User: Which surface does this nanobody cover on its target, the putative pre-16S rRNA nuclease from Synergistales?

Target: MKRIIALDLGTVRIGVAVTDPLGTFAQGIECWDAASGWMGKLGELMAQYGTDRLLLGLPRKEDGTEGEMAAKVRETAGRIAKRYPQVQIRFWDERYTSRVAQSAMIEGDLSRRKRKGKVDQIAASLILQNFIDAGGAEGFR

Starting nanobody: QLQLVESGGGLVQAGGSMRLSCAASRNIGGNPVGWHRQAPGKQRELVAKIIFVFTHYADSVKGRFTISRDNTKNTVYLQMNSLKVEDTAVYYCAALSPEDIELYWGQGTQVTVSS

Predicted starting complex, target first:
Amino acid sequence: MKRIIALDLGTVRIGVAVTDPLGTFAQGIECWDAASGWMGKLGELMAQYGTDRLLLGLPRKEDGTEGEMAAKVRETAGRIAKRYPQVQIRFWDERYTSRVAQSAMIEGDLSRRKRKGKVDQIAASLILQNFIDAGGAEGFR
Amino acid sequence: QLQLVESGGGLVQAGGSMRLSCAASRNIGGNPVGWHRQAPGKQRELVAKIIFVFTHYADSVKGRFTISRDNTKNTVYLQMNSLKVEDTAVYYCAALSPEDIELYWGQGTQVTVSS
Repeated sequence: MKRIIALDLGTVRIGVAVTDPLGTFAQGIECWDAASGWMGKLGELMAQYGTDRLLLGLPRKEDGTEGEMAAKVRETAGRIAKRYPQVQIRFWDERYTSRVAQSAMIEGDLSRRKRKGKVDQIAASLILQNFIDAGGAEGFR
Repeated sequence: QLQLVESGGGLVQAGGSMRLSCAASRNIGGNPVGWHRQAPGKQRELVAKIIFVFTHYADSVKGRFTISRDNTKNTVYLQMNSLKVEDTAVYYCAALSPEDIELYWGQGTQVTVSS
């Protein structure tokens, strides 16, 4: 199975996760500064893992509709597709994972200092994990 | 390089119980760990996995199998209850290495359920 790379597109930081070769697990691997040249880092990551499959977290409002943040995610998806025309982009609703997963991770195993750099990576991994557990990988060609 | 060693397999009568252990060569913390199995003539399938505190089970084993972890011993367990002949397989432990995002596998342990 080709790997899937997931981005949790925050306003300040971008969390990055990738699947194992079998698509069983998602693992947070990096956290990028949203103001940096992260678009080039994305290209390097796709080359490193030999994949064109990209999942973006889509922040929906509580009522399920899309707001300003979702519009920004879709705008960023357009920029990615322009720079990397081969990329396949899918979206995954973040409502299931964000608050509960962050609370569980904070209560679980991570020290306060270690959590500071890891929260974005873990959030991206949970978005990707829920996507593959729901069978979402079958939607990539 | 992460190494995994399974133990606890063997022969058991249907309806019985068995616990498998997967000992890791280093601290794997909350890293994803799973149990897979491969029956003769079938593809390897995921049985159970644990990610942080969240667990997930194949439908065929829900309610009968429990995955757990003891981070003080770097060990993940699979408690198998109400075993059926259909559970006969080689069981493999797999863990995700955060350094290269590859799956590392144990050697496998045979579980045979007799009627």

Expert: It covers the target loop from Asp20 to Phe25, the flanking strands and parts of nearby helices. Every structure and binding effect described here is a computed prediction, not a measurement. Numbering is sequential along each chain, with no antibody scheme, and "the parent" means the best design so far.

User: The binder's Ile51 in CDR2 touches target Phe25 and Gln129, and its Leu96 in CDR3 touches Asp20, Phe25 and Gln27. Does I51V/L96F weaken binding?

Expert: No, predicted binding is about unchanged, so the parent stays. Both new residues keep those partners, suggesting room for a larger hydrophobic side chain at position 96.

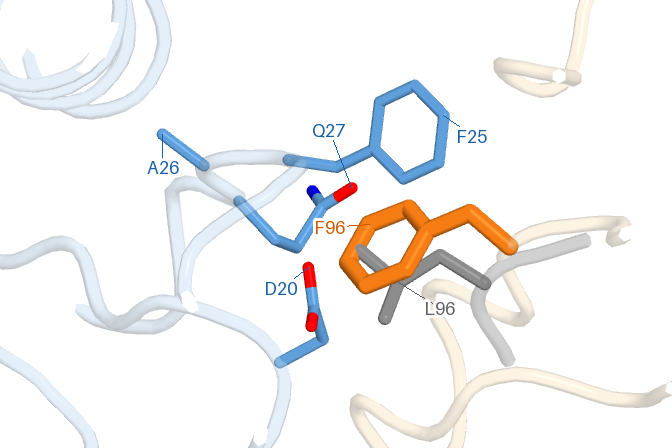
L96F beside target Asp20, Phe25 and Gln27, with the old side chain gray, the new one orange and target residues blue. Dashes in these pictures mark polar contacts in a single prediction; the discussion ignores those that don't recur across predictions.

User: Is G30H/L96E an upgrade? It changes the same leucine, plus CDR1's Gly30, which has no stable target contact.

Expert: No, it is a large predicted downgrade, with no reliable binding arrangement. A carboxylate beside target Asp20 and Phe25 is plausibly unfavorable, though the histidine may contribute.

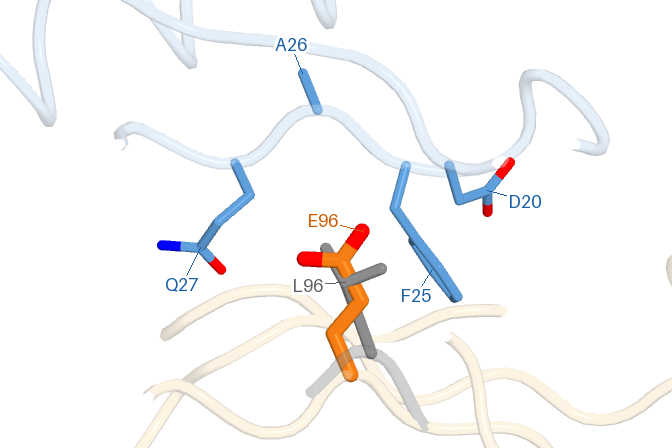
L96E overlaid on the parent's pose, near target Asp20, Phe25 and Gln27.

User: In CDR3, Pro98 grazes target Gln27, while Ile101 contacts Val18, Gln27, Ile29 and Tyr49 and hydrogen-bonds to Arg3 through its backbone. What happens to binding with P98R/I101D?

Expert: It likely drops sharply. The modelled complex is too uncertain to assign contacts, but aspartate probably suits the isoleucine's largely hydrophobic site poorly. Losing the proline could also matter.

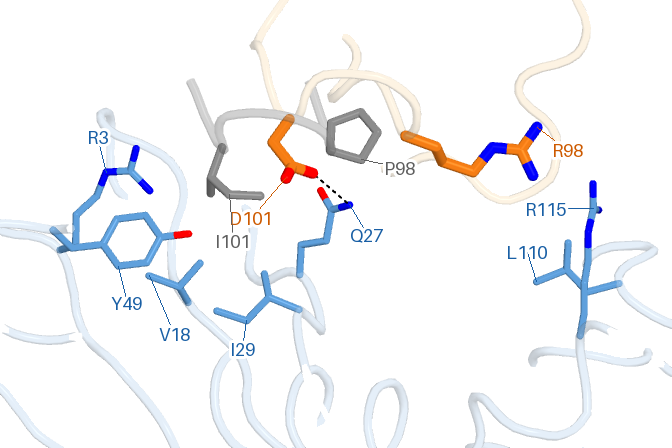
P98R/I101D with target residues including Arg3, Val18, Gln27, Ile29 and Tyr49.

User: Binder Asp100 only brushes target Arg3 and Tyr49. After D100T/I101V, does the nanobody bind more or less avidly?

Expert: More avidly, the prediction suggests, and this becomes the parent. Binder Thr100 remains peripheral, while Val101 keeps target Arg3, Val18 and Gln27 but loses Ile29 and Tyr49. These contacts don't explain the gain.

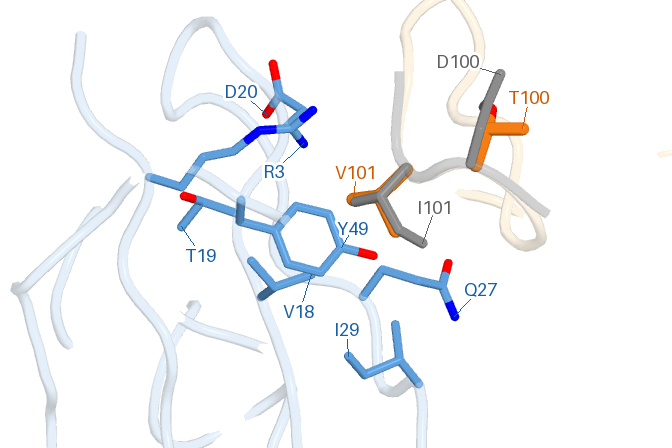
D100T/I101V near target Arg3, Val18, Gln27 and Tyr49.

User: Is I51L/L103K an upgrade or a downgrade? Binder Ile51 still meets target Phe25 and Gln129, and CDR3's Leu103 rests against Asp20, Leu22 and Phe25.

Expert: A large downgrade, as computed. Binder Lys103 keeps its neighbors and forms a salt bridge with target Asp20, while Leu51 trades Phe25 for Leu126. Framework Leu46 also loses target Thr24. Partly burying the lysine may cost more than the bridge repays, but neither mutation is isolated.

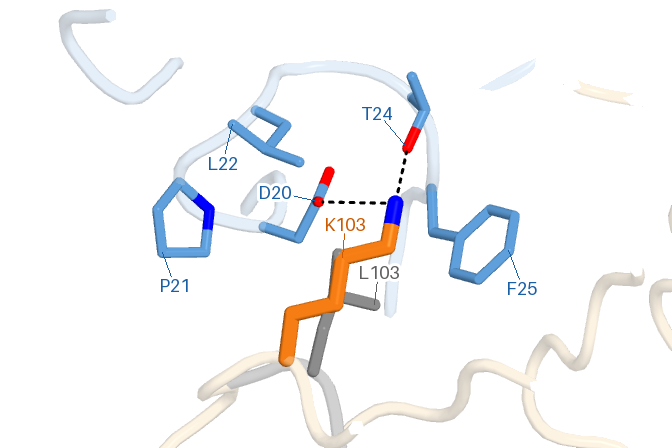
L103K beside target Asp20, Leu22 and Phe25.

User: Binder Val101 sits on target Val18 and Gln27, and its neighbor Glu102 forms a salt bridge with target Arg3. Does V101E/E102I make a weaker binder?

Expert: Yes, it is predicted to be far weaker, and its placement is uncertain. The pair puts charge at a hydrophobic contact and removes the charge facing Arg3, either of which could hurt.

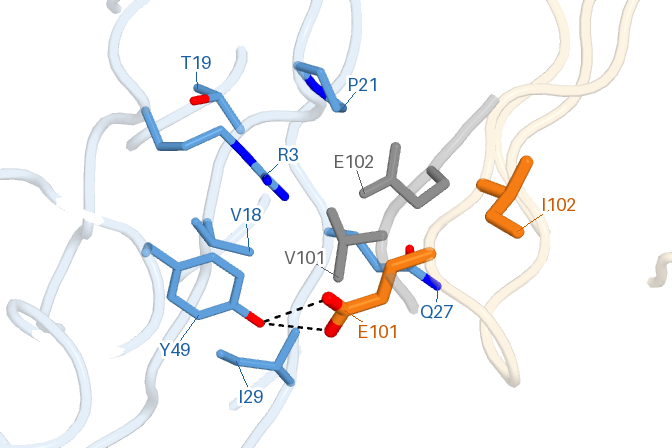
V101E/E102I with target Arg3, Val18, Pro21 and Gln27.

User: Is I51D/F52L an upgrade over the parent? There, binder Ile51 contacts target Phe25 and Gln129, and Phe52 contacts Ala104 and Ile122.

Expert: No, it is a predicted sideways move, so the parent stays. Binder Asp51 has no lasting contact and Leu52 only skims target Ala104, suggesting that this parent depends little on that packing.

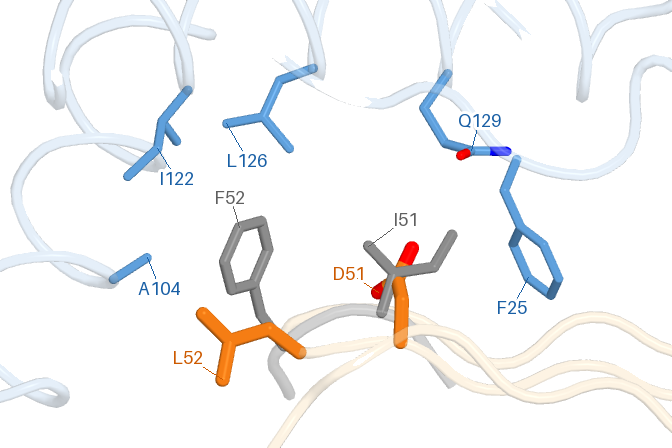
I51D/F52L near target Phe25, Ala104, Ile122 and Gln129.

User: What happens to binding with I51V/F54I, which changes that same isoleucine and CDR2's Phe54, lying against target Val100?

Expert: It likely goes up, and this variant becomes the parent. Binder Val51 retains target Phe25 and Gln129, while Ile54 hardly reaches Val100. The contacts offer no clear reason, and since I51V also came paired earlier, neither mutation can take sole credit.

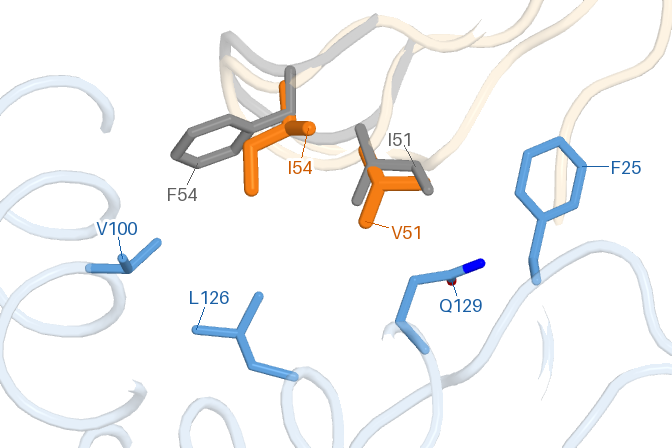
I51V/F54I near target Phe25, Val100 and Gln129.

User: CDR2's Lys49 hydrogen-bonds to the target's Thr24 backbone, lies against Phe25 and forms a salt bridge with Asp133. Binder Glu102 pairs with target Arg3 and touches Pro21. After K49Y/E102R, is binding more or less avid?

Expert: Much less avid, as modelled. Binder Tyr49 touches target Phe25 and Gln129 and hydrogen-bonds to Asp133, but Arg102 scarcely meets Arg3, and binder Leu46 and Val51 lose their packing. Losing both salt bridges is a likely cause, perhaps compounded by repulsion between the arginines.

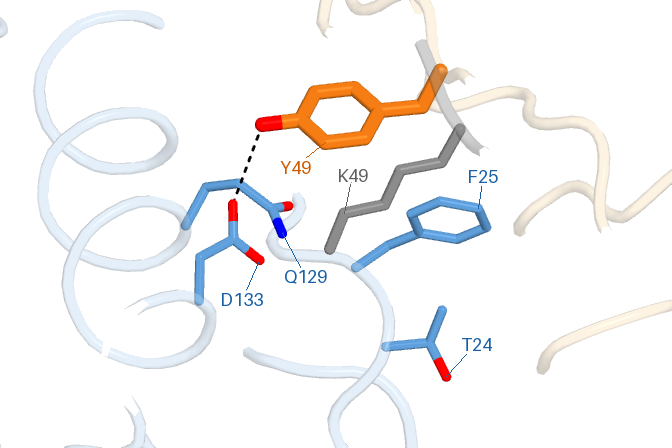
K49Y beside target Thr24, Phe25, Gln129 and Asp133.

User: CDR1's Pro32 touches target Phe25, while CDR3's Ser97 has no consistent partner. Is P32R/S97N an upgrade or a downgrade?

Expert: A predicted upgrade, carried forward as the parent. Binder Arg32 lies against target Phe25 and Gln27 and hydrogen-bonds to Gln27 and the Ala26 backbone. Framework His36 gains a hydrogen bond to target Thr24, though some packing elsewhere disappears. Binder Asn97 stays unengaged, so arginine's reach is a plausible explanation, although it is not tested alone.

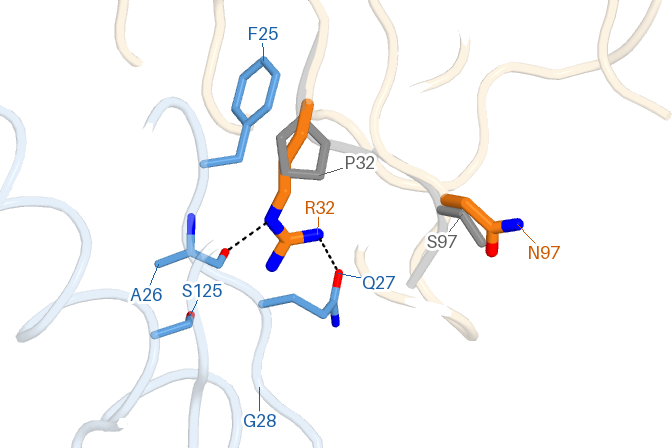
P32R/S97N with target Phe25, Ala26 and Gln27.

User: Is R32L/V51D an upgrade? It replaces that arginine and binder Val51, which now touches target Phe25, Met105 and Gln129.

Expert: No, it is a steep predicted downgrade. Binder Leu32 keeps only target Phe25, and Asp51 disengages. Aspartate at 51 is tolerated in an earlier variant, which points toward the lost hydrogen bonds, though the parent differs.

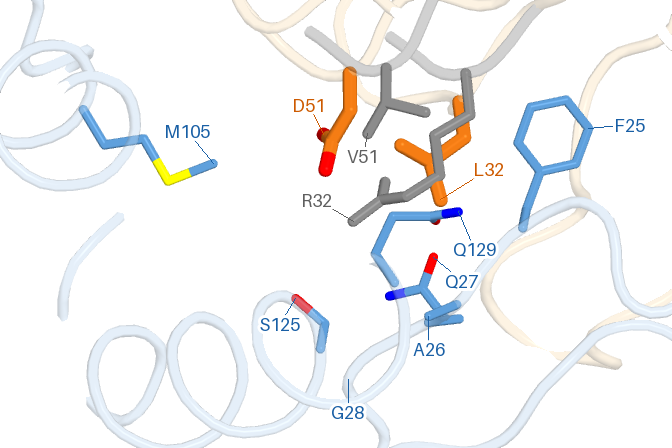
R32L/V51D near target Phe25, Gln27, Met105 and Gln129.

User: What happens to binding with R32K/T100D, changing the same arginine and binder Thr100, which grazes target Arg3?

Expert: It likely stays put, and the parent is kept. Binder Lys32 retains target Phe25 and the Ala26 backbone bond but loses Gln27, while Asp100 is peripheral. A long, positive side chain reaching that backbone may be enough.

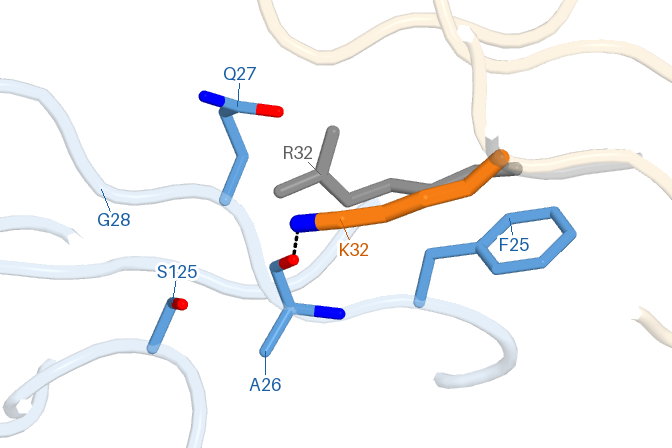
R32K beside target Phe25, Ala26 and Gln27.

User: R32V/G34E replaces the arginine again, along with CDR1's Gly34, which lightly touches target Phe25. Does it bind more or less avidly?

Expert: Far less avidly, by prediction, with no dependable arrangement on the target. Valine cannot make arginine's side-chain hydrogen bonds, and glutamate may crowd the target loop where glycine leaves room.

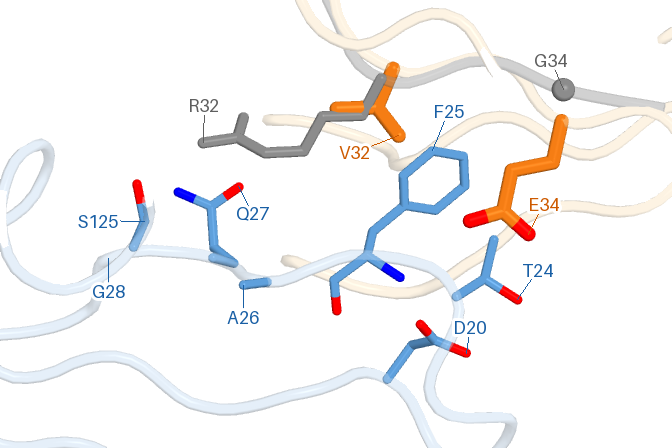
R32V/G34E overlaid on the parent's pose, near target Asp20, Thr24, Phe25 and Ala26.

User: Binder Phe52 now contacts target Met105 and Asp109, and Leu103 still meets Asp20, Leu22 and Phe25. Does F52M/L103I weaken binding?

Expert: No, expected binding is about the same, and the parent stays. Binder Met52 shifts to target Ala104, Ile122 and Leu126, while Ile103 keeps Asp20 and Leu22 but loses Phe25. Both remain hydrophobic, which may explain the tolerance.

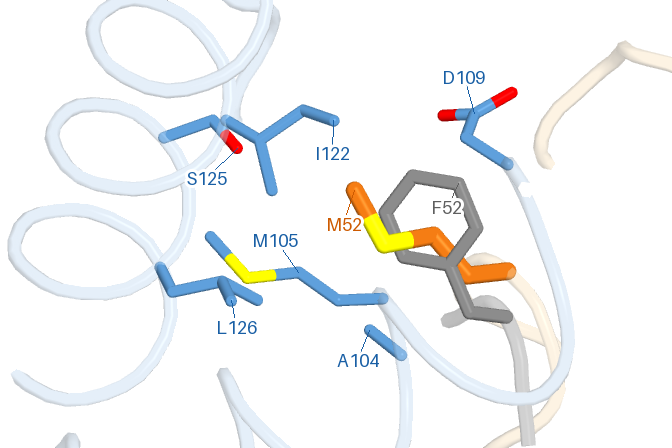
F52M among target Ala104, Met105, Asp109, Ile122 and Leu126.

User: Is F52Y/P98M an upgrade or a downgrade? It changes that phenylalanine and binder Pro98, which just reaches target Gln27.

Expert: Neither; it is a computed sideways move. Binder Tyr52 rests on target Ala104 and Met98 on Gln27. Both positions seem able to change contacts with little consequence.

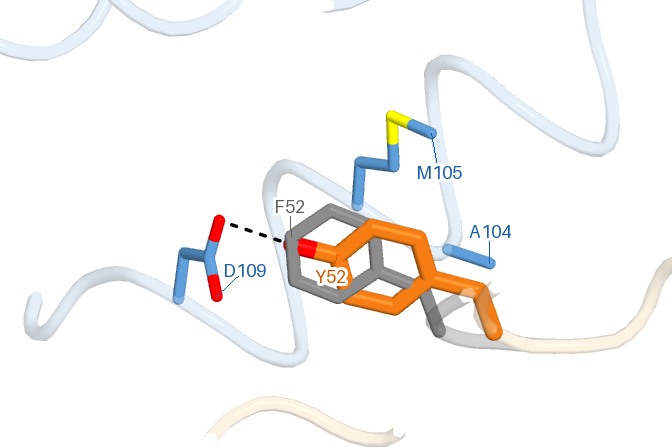
F52Y near target Ala104, Met105 and Asp109.

User: Which design comes out best overall?

Expert: The one carrying P32R/I51V/F54I/S97N/D100T/I101V, which has a confidently modelled interface and is predicted to bind far better than the start.

Its sequence: QLQLVESGGGLVQAGGSMRLSCAASRNIGGNRVGWHRQAPGKQRELVAKIVFVITHYADSVKGRFTISRDNTKNTVYLQMNSLKVEDTAVYYCAALNPETVELYWGQGTQVTVSS

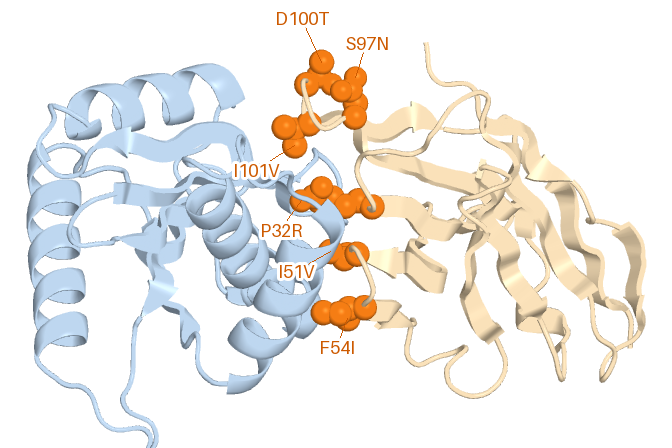
The whole final complex, with the target pale blue, the binder pale orange and side chains that differ from the start as orange spheres.

User: What does this target want from a binder?

Expert: The predictions favor hydrophobic packing around target Phe25 and Leu22, supplied by binder Leu96, Leu103 and framework Trp105, with binder Val101 against target Val18. They also favor polar anchors around that patch: arginine or lysine at binder position 32 reaching the target's Ala26 backbone, binder Lys49 pairing with target Asp133, and binder Glu102 pairing with target Arg3. The best design has Val51 and Ile54 in CDR2, while position 52 accepts several sizeable uncharged side chains.

They disfavor variants that put charge at binder positions 34, 96, 101 or 103, remove the salt bridges, or swap Arg32 for an aliphatic residue. Because the mutations all come in pairs, each preference for a single position remains an inference.